# Recognizing an Exposed Patch on Initiation Factor IF-1

One face of bacterial translation initiation factor IF-1 mixes nonpolar side chains with acidic groups and exposed backbone, much of it in loops. A binder must cover the greasy parts without stripping water from polar groups that it cannot pair. This study follows a 93-residue helical minibinder on that surface. The structures are computed, and every effect on binding comes from a prediction of the interface, not from an experiment.

Target sequence: MVKEGVLERDGEVLEALPAGFFKVKLKDIETLIRCKKSGKMNQSHISIISGDWVKVEVNQYDMAQGRIVYRYNDYKNQQQHAVAAA

Starting binder: QRPYSREVLREPLFLAANSALIKYFGDKKPVRKFTYKEFKKDPDGVLREQRRLFREIAKSKEERREFLEFSLRRFGSFFEREQLRKEFKKLLQ

Modelled complex:
Amino acid sequence: MVKEGVLERDGEVLEALPAGFFKVKLKDIETLIRCKKSGKMNQSHISIISGDWVKVEVNQYDMAQGRIVYRYNDYKNQQQHAVAAA
Amino acid sequence: QRPYSREVLREPLFLAANSALIKYFGDKKPVRKFTYKEFKKDPDGVLREQRRLFREIAKSKEERREFLEFSLRRFGSFFEREQLRKEFKKLLQ
Repeated sequence: MVKEGVLERDGEVLEALPAGFFKVKLKDIETLIRCKKSGKMNQSHISIISGDWVKVEVNQYDMAQGRIVYRYNDYKNQQQHAVAAA
Repeated sequence: QRPYSREVLREPLFLAANSALIKYFGDKKPVRKFTYKEFKKDPDGVLREQRRLFREIAKSKEERREFLEFSLRRFGSFFEREQLRKEFKKLLQ
């Protein structure tokens, strides 16, 4: 379920940045968002590396704040399954 | 490299303008926050209203220049393509 005031977008992680940030390139428009892993992902010890595909929450009132909430293992398959589950 | 169509550019422009208006003016003046739902219903209309709102709030030439500089510095690097940066600058002029 999408939280009020946020947009969910898929993107490719380009690189890890200092202090636990990641540079993520959003699908389709090549827009760069600076993101951190969600607390849930940190608790689950989910690693993010360059080349990973992720789902990010983008604040519609501040596009400079993104949060990675899911790491895809097989982007094409999981993209199809994610759409069907919604 | 092919230019993006105007259809594709509208969403990043909307998000950047929304962010810039709120971050620059938000605690100092009343700033309308446009929702994504509103944007999807009428993308060109929302972009026009964002431009009109900016011009209504920033009446002096100096304040408009300061806002443009802030917006490009803060959000301009979010656009890899010069096409997007030029369109963002155009929206805020």

All mutations are in the binder. Each design is made from, and compared with, the best one so far, called the incumbent.

## The Ile29 loop and the Glu4–Leu7 segment

The first design combines R2P, P12L and K37R. Binder Pro12, in helix 1, rests against target Ile29, while Arg2 and Lys37 have no lasting partners. The set is predicted to be helpful and becomes the incumbent. Leu12 keeps the Ile29 contact, and Arg37 reaches target Glu4, hydrogen-bonding to its backbone. That added anchor may contribute, as may leucine's greater ease in a helix.

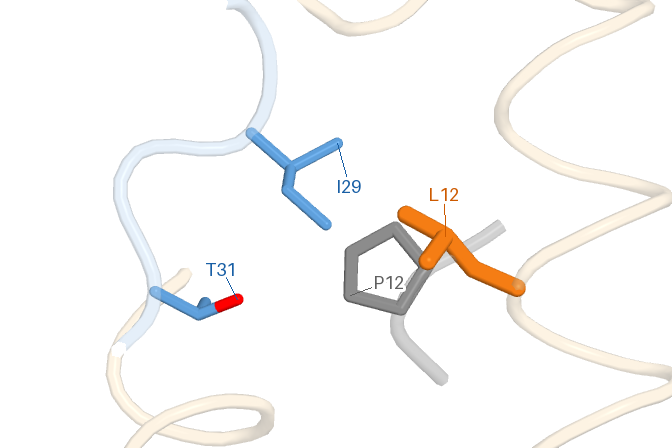
P12L beside target Ile29 and Thr31, with the old side chain in gray, the new one in orange and target residues in blue. Dashes in these pictures mark polar contacts in a single prediction; the text goes by what most predictions agree on, which may be fewer bonds.

Next come K33Y, Y36L and R37E. Binder Lys33 lies against target Tyr61, Arg37 holds Glu4, and Tyr36 in helix 2 covers Gly5, Val6 and Leu7 while its backbone bonds to Gln60. The calculation strongly disfavors this design. Tyr33 still meets Tyr61, but Leu36 only grazes the target and Glu37 lets go. Leucine probably cannot replace the ring's broad face, and a carboxylate is a poor neighbor for Glu4.

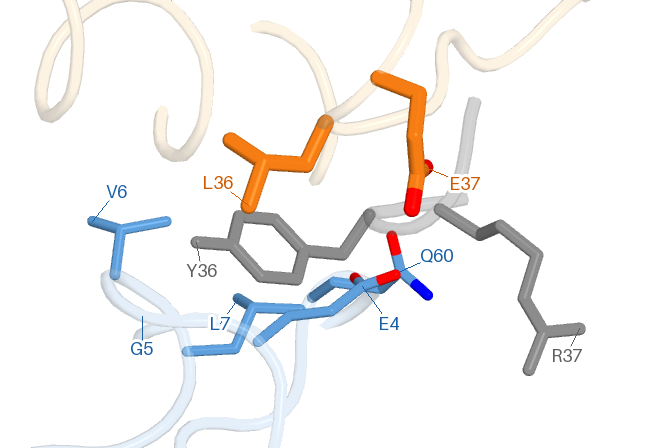
Y36L and R37E with target Glu4, Gly5, Val6, Leu7 and Gln60.

## The surface around Met63

F75Y and F78W alter two rings in helix 4: binder Phe75 touches target Met63 and Ala64, and Phe78 touches Thr31 and Met63. Together they are predicted to stabilize the complex, and both are carried forward. Tyr75 adds a hydrogen bond to target Asp62, and Trp78 extends to Leu26 and Ile29. Each keeps its old contacts while engaging more of the target, so either could account for the gain.

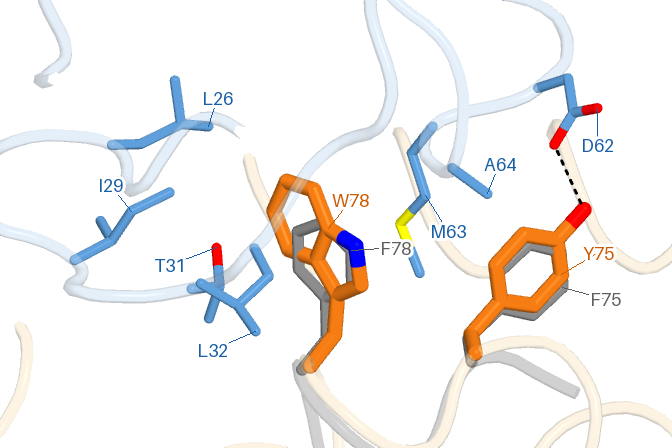
F78W and F75Y among target Leu26, Ile29, Thr31, Asp62, Met63 and Ala64.

## The aromatic contact along Gly5–Leu7

In R32K, Y36F and F54I, only binder Tyr36 starts with steady partners, target Gly5 through Leu7 and Gln60. A large destabilization is predicted. Phe36 loses Val6, and hydrogen bonds from binder Tyr4 and Ser77 to the target backbone disappear. These shifts do not clearly explain so large a penalty; replacing Phe54 in helix 3 might disturb the binder's own packing.

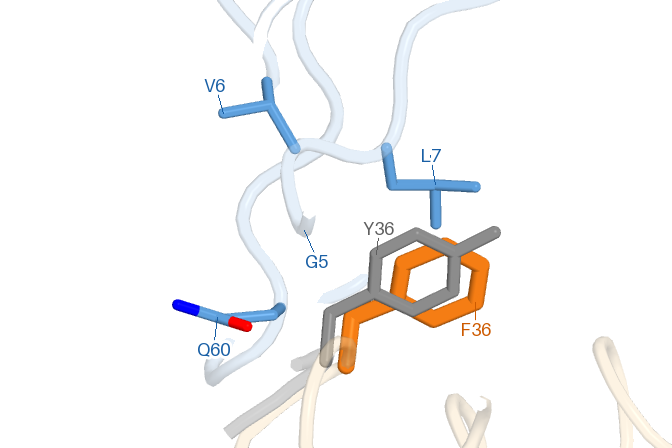
Y36F with target Gly5, Val6, Leu7 and Gln60.

Another design pairs Y36F, at the same site, with I22N, where the binder's isoleucine leans on target Tyr61. The pair is predicted to be harmful. Asn22 bonds to the Tyr61 backbone instead of packing against the residue, and Phe36 again misses Val6. A hydrogen bond that competes with water may be poor payment for lost nonpolar contact.

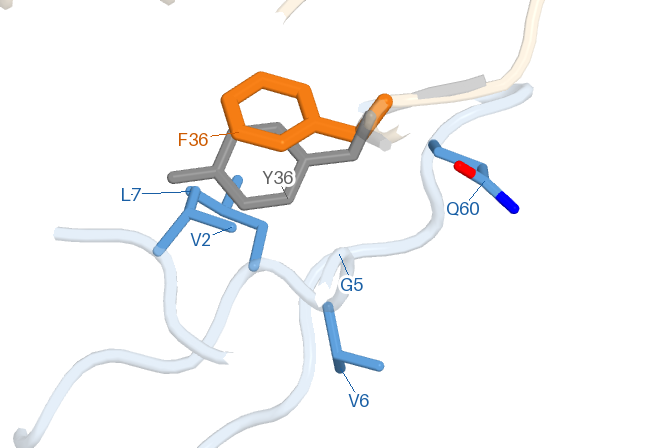
Y36F near target Val2, Gly5, Val6, Leu7 and Gln60.

Y36F then appears with Q1K and E11H. Binder Gln1 only brushes target Ile29 and Glu30, whereas Glu11 forms a salt bridge with Arg9. This combination is disfavored by the calculation. Lys1 pairs with Glu30, but His11 gives up the Arg9 bridge, and Phe36 shifts from Leu7 toward Val2. An ion pair at a mobile chain end may be worth less than one held on a helix.

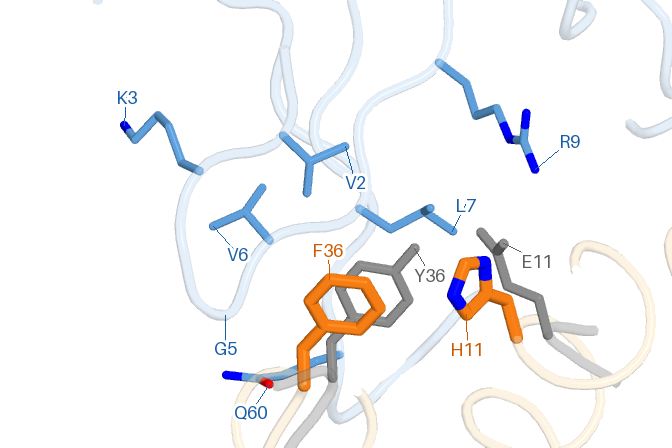
Y36F and E11H with target Val2, Gly5, Val6, Leu7, Arg9 and Gln60.

## Helix 1 and the amino-terminal loop

Y4W and A16L enlarge two binder side chains. Tyr4 lies on target Ile29 and bonds to its backbone, and Ala16 touches Met63. The design is predicted to be very harmful. Both replacements keep the same partners, so the contacts offer no explanation, although the added bulk may crowd the interface.

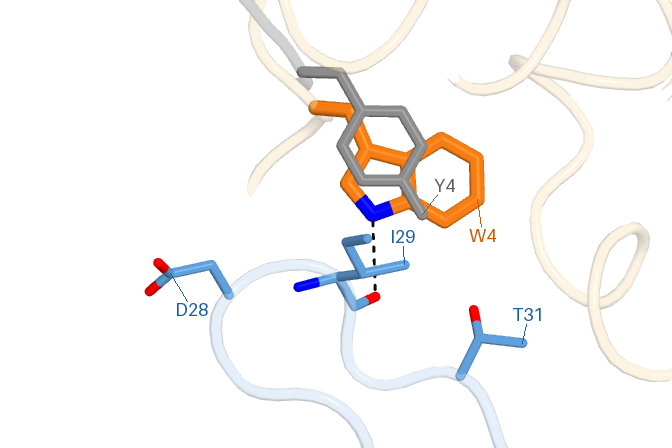
Y4W beside target Asp28, Ile29 and Thr31.

L15M, N18M and S77Y follow. Binder Leu15 nestles among target Leu7, Gln60 and Met63, while Asn18 and Ser77 bond to the backbones of Gln60 and Leu32, respectively. The three are predicted to destabilize the complex severely. Met15 retains its neighbors, Met18 moves onto Tyr61, and Tyr77 lies on Leu32 and Ile33. Binder Tyr36 meanwhile loses Val6 and Leu7, suggesting that the new contacts come at the cost of the overall fit.

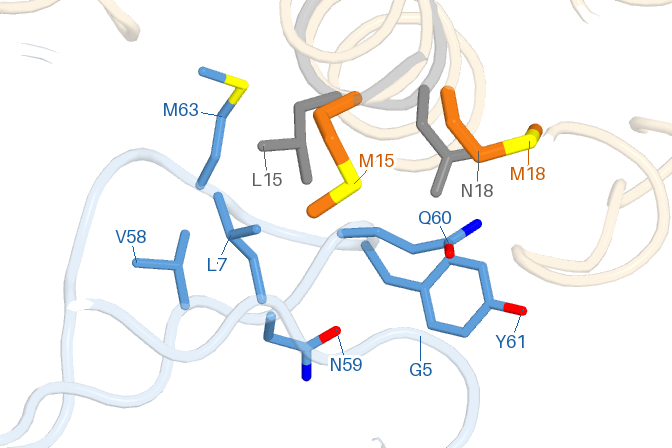
L15M and N18M with target Leu7, Gln60, Tyr61 and Met63.

L12M and F79Y change binder Leu12, which touches target Ile29, and Phe79, which has no steady partner. The calculation heavily disfavors the pair and finds no reliable arrangement of the complex. With no contacts to interpret, the fault could lie with flexible methionine, the added hydroxyl, or both.

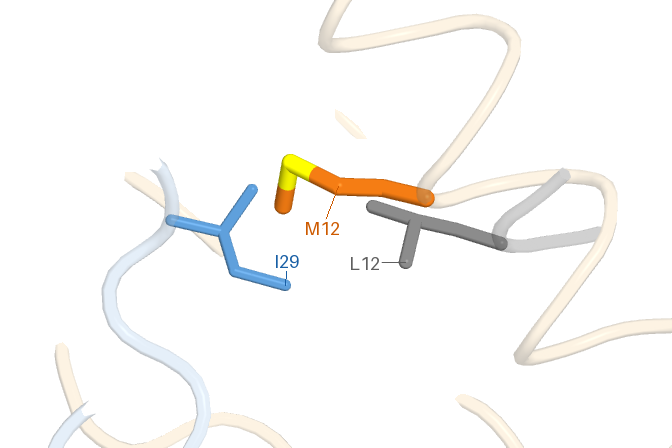
L12M beside target Ile29.

## The flanks of the Gln60–Ala64 loop

The next design carries K23R, Y36F and S77E. Binder Lys23 forms a salt bridge with target Asp62, Tyr36 covers Gly5 through Leu7, and Ser77 bonds to the Leu32 backbone. This set is favored by the calculation and becomes the incumbent. Arg23 preserves the bridge, Phe36 keeps all of tyrosine's contacts, and Glu77 only skims the target. The contacts do not explain the gain, though arginine may grip a carboxylate better. The earlier losses with Y36F evidently depend on its companion mutations.

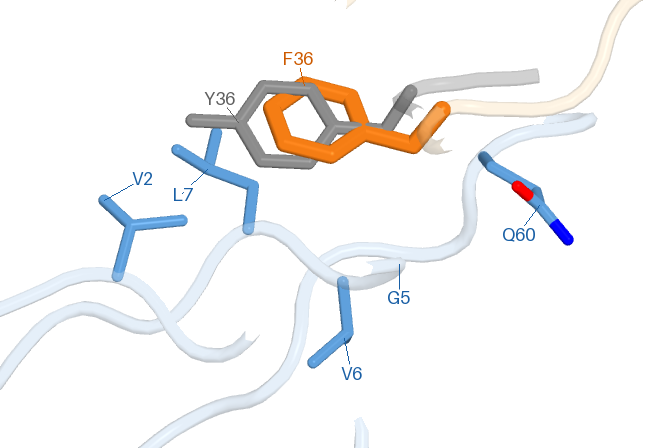
Y36F against target Val2, Gly5, Val6, Leu7 and Gln60.

Q1R, L15I and Y75V touch three contact sites. Binder Gln1 now rests on target Glu30, Leu15 sits among Leu7, Gln60 and Met63, and Tyr75 spans Asp62 to Ala64. The predicted harm is large, and the binder cannot be placed with confidence. Isoleucine and valine branch close to the backbone and suit helices less well, and valine also lacks tyrosine's reach and hydroxyl, but no single cause is isolated.

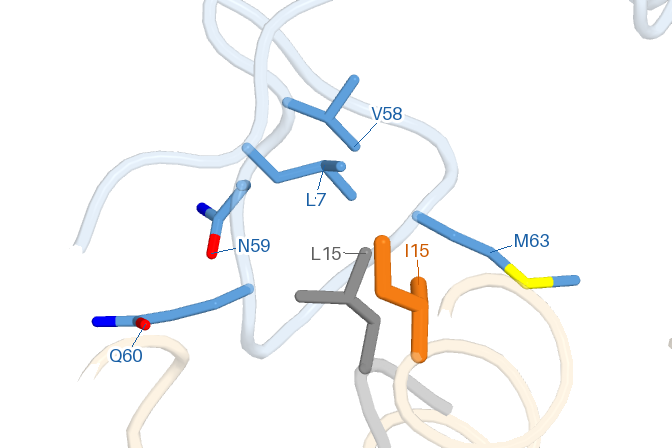
L15I among target Leu7, Val58, Asn59, Gln60 and Met63.

G26K, F34Y and E56R lie outside the main contact area, with only binder Phe34 grazing target Tyr61. They are predicted to be harmless but bring no gain, so the incumbent stays. Tyr34 remains just as marginal and the two new charges find no partners, which probably explains the indifference.

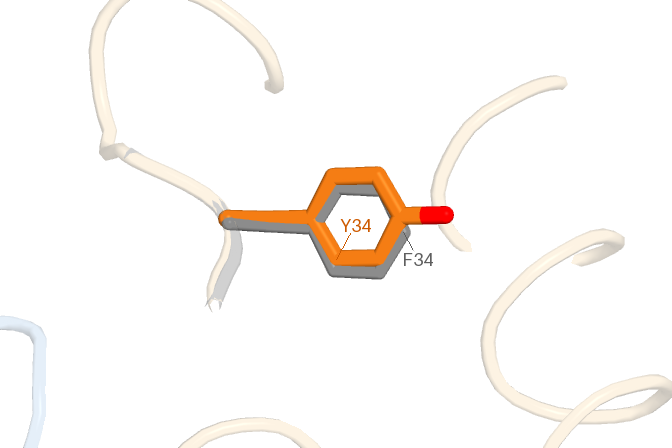
F34Y, with no target residue near enough to be drawn.

## The contacts around Leu26 and Ile29

Y4L comes with L53D. Binder Tyr4 at this stage simply packs against target Ile29, and Leu53 in helix 3 makes no steady contact with the target. The pair is predicted to stabilize the complex and is carried forward. Leu4 keeps Ile29, while binder Gln1 gains a hydrogen bond to target Glu30, Arg81 gains one to the Ile29 backbone, and Glu77 settles on Leu32. A smaller residue at position 4 may let this edge close, though an indirect effect of Asp53 is also possible.

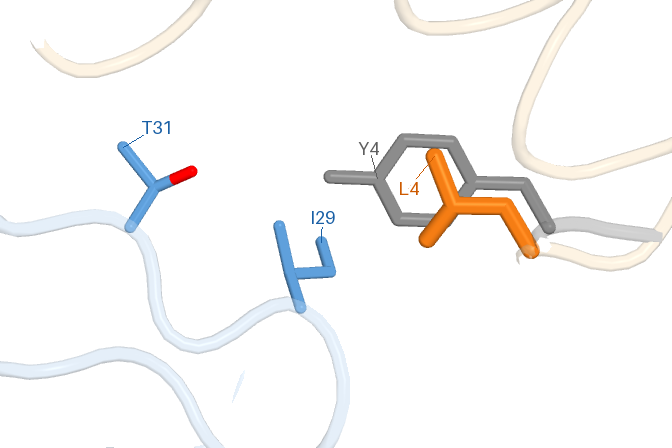
Y4L beside target Ile29 and Thr31.

W78E and R81T act on the same edge. Binder Trp78 covers target Leu26, Ile29, Thr31 and Met63 and bonds to the Met63 backbone, while Arg81 bonds to the Ile29 backbone. The calculation strongly disfavors the result. Glu78 loses Leu26 and Ile29, and both hydrogen bonds vanish. Placing a charge against this largely nonpolar patch is probably costly, and threonine lacks arginine's length.

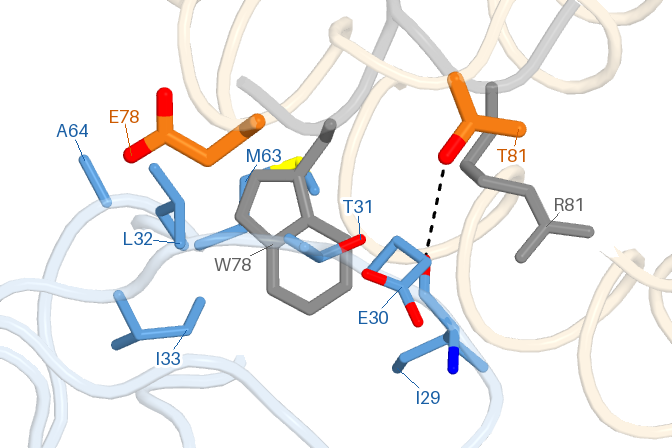
W78E and R81T with target Ile29, Glu30, Thr31, Met63 and Ala64.

F36Y and W78F restore two of the binder's original rings, replacing Phe36 along target Gly5–Leu7 and Trp78 between Leu26 and Met63. The reversions are predicted to destabilize the complex greatly. Tyr36 loses Gly5, Phe78 reaches only Thr31 and Met63, and binder Gln1, Leu4 and Arg81 release the Ile29 loop. Since tyrosine at position 36 serves in earlier incumbents, the smaller ring at 78 is the likelier cause.

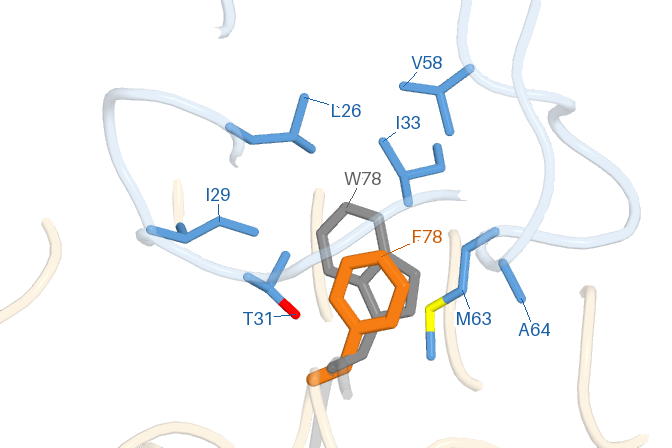
W78F with target Leu26, Ile29, Thr31 and Met63.

R74Y and R81Q accompany W78F in the following design. Besides replacing the indole, they remove binder Arg74, which forms a salt bridge with target Asp62, and Arg81, which holds the Ile29 backbone. Substantial harm is predicted. Neither Tyr74 nor Gln81 finds a partner, and Phe78 reaches Ile29 but not Leu26. Losing two positive charges beside acidic loops plausibly adds to the cost.

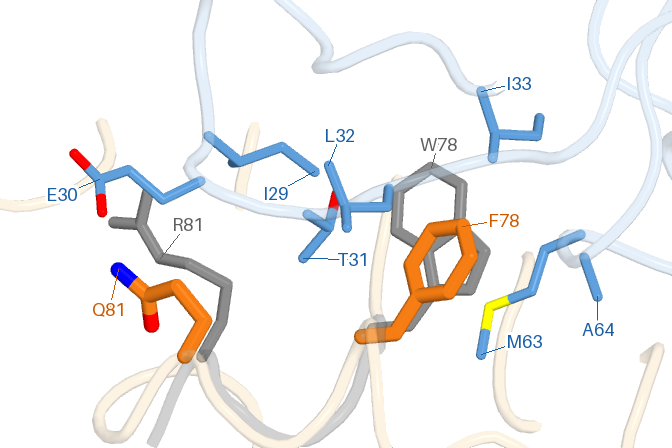
W78F and R81Q with target Ile29, Glu30, Thr31, Met63 and Ala64.

W78F also appears with I22N and R23K, where binder Ile22 touches target Tyr61 and Arg23 pairs with Asp62. This design is sharply disfavored by the calculation. Lys23 keeps the salt bridge, Asn22 again trades packing for a hydrogen bond, and Phe78 misses Leu26 and Ile29. Every replacement of Trp78 loses Leu26 and the bond to the Met63 backbone, which points to the indole's size and NH group, although none is tested alone.

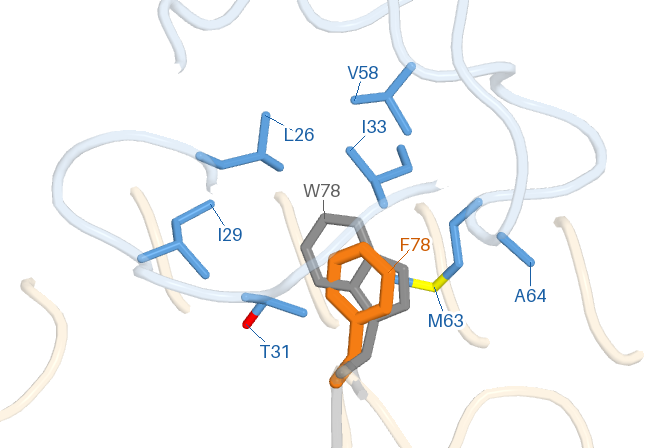
W78F near target Leu26, Ile29, Thr31, Val58 and Met63.

## Helix 1 between Leu7 and Tyr61

L15V and R81Y replace binder Leu15, set among target Leu7, Gln60 and Met63, and Arg81, bonded to the Ile29 backbone. They are predicted to be harmful. Val15 keeps the same neighbors, and Tyr81 packs against Ile29 without the bond. Binder Glu11 loses target Arg9 and Leu12 loses Ile29, hinting that helix 1 shifts to accommodate the shorter side chain.

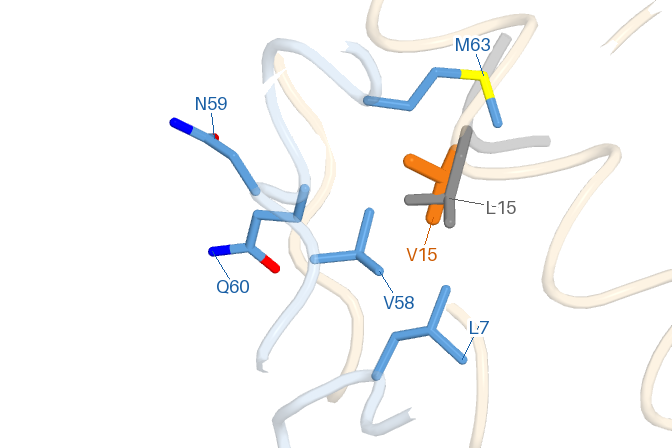
L15V among target Leu7, Val58, Asn59, Gln60 and Met63.

L12F, K33F and Y75M alter the binder's contacts with target Ile29, Tyr61 and Asp62–Ala64, respectively. The calculation disfavors them by a wide margin and yields no trustworthy binding geometry. Methionine cannot reproduce the hydroxyl bond from Tyr75 to Asp62, and phenylalanine may fit position 12 poorly, but both explanations are conjecture.

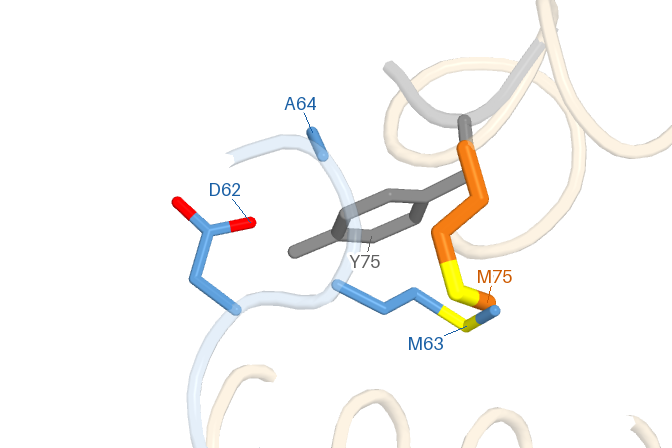
Y75M beside target Asp62, Met63 and Ala64.

## The whole interface

The best design overall is the incumbent formed by Y4L and L53D, which also retains R2P, P12L, K23R, Y36F, K37R, F75Y, S77E and F78W. Its interface is modelled with confidence and is predicted to be far more favorable than the starting one.

Final binder: QPPLSREVLRELLFLAANSALIRYFGDKKPVRKFTFREFKKDPDGVLREQRRDFREIAKSKEERREFLEFSLRRYGEWFEREQLRKEFKKLLQ

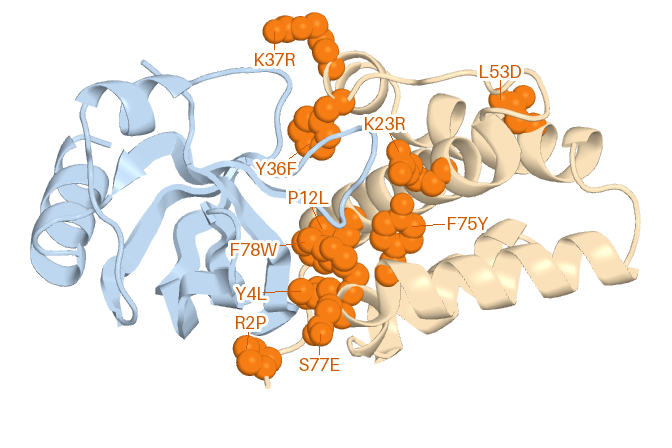
The final complex, with the target in pale blue, the binder in pale orange and side chains that differ from the start as orange spheres.

The predictions favor a nonpolar center built around target Met63 and Ile29. Binder position 78 is best served by tryptophan, which reaches Leu26 and bonds to the Met63 backbone, and position 75 by tyrosine, which combines packing with a bond to Asp62. Leucines at binder positions 4 and 12 cover target Ile29, while Leu15 and a small Ala16 meet Met63. Position 36 calls for an aromatic ring along target Gly5–Leu7, with or without a hydroxyl, and position 22 for a nonpolar side chain against Tyr61.

Around this center, the favored designs match charges and satisfy exposed backbone. Binder Arg23 and Arg74 pair with target Asp62, Arg37 with Glu4, and Glu11 with Arg9. Binder Asn18, Ser19 and Arg81 bond to the backbone of the target's loops.

Because the mutations come in groups, these preferences remain inferences. The calculations argue against acids at binder positions 37 and 78, smaller side chains at 75 and 78, added bulk at 4 and 16, and replacing Leu12, Leu15 or Arg81 with any of the alternatives tried.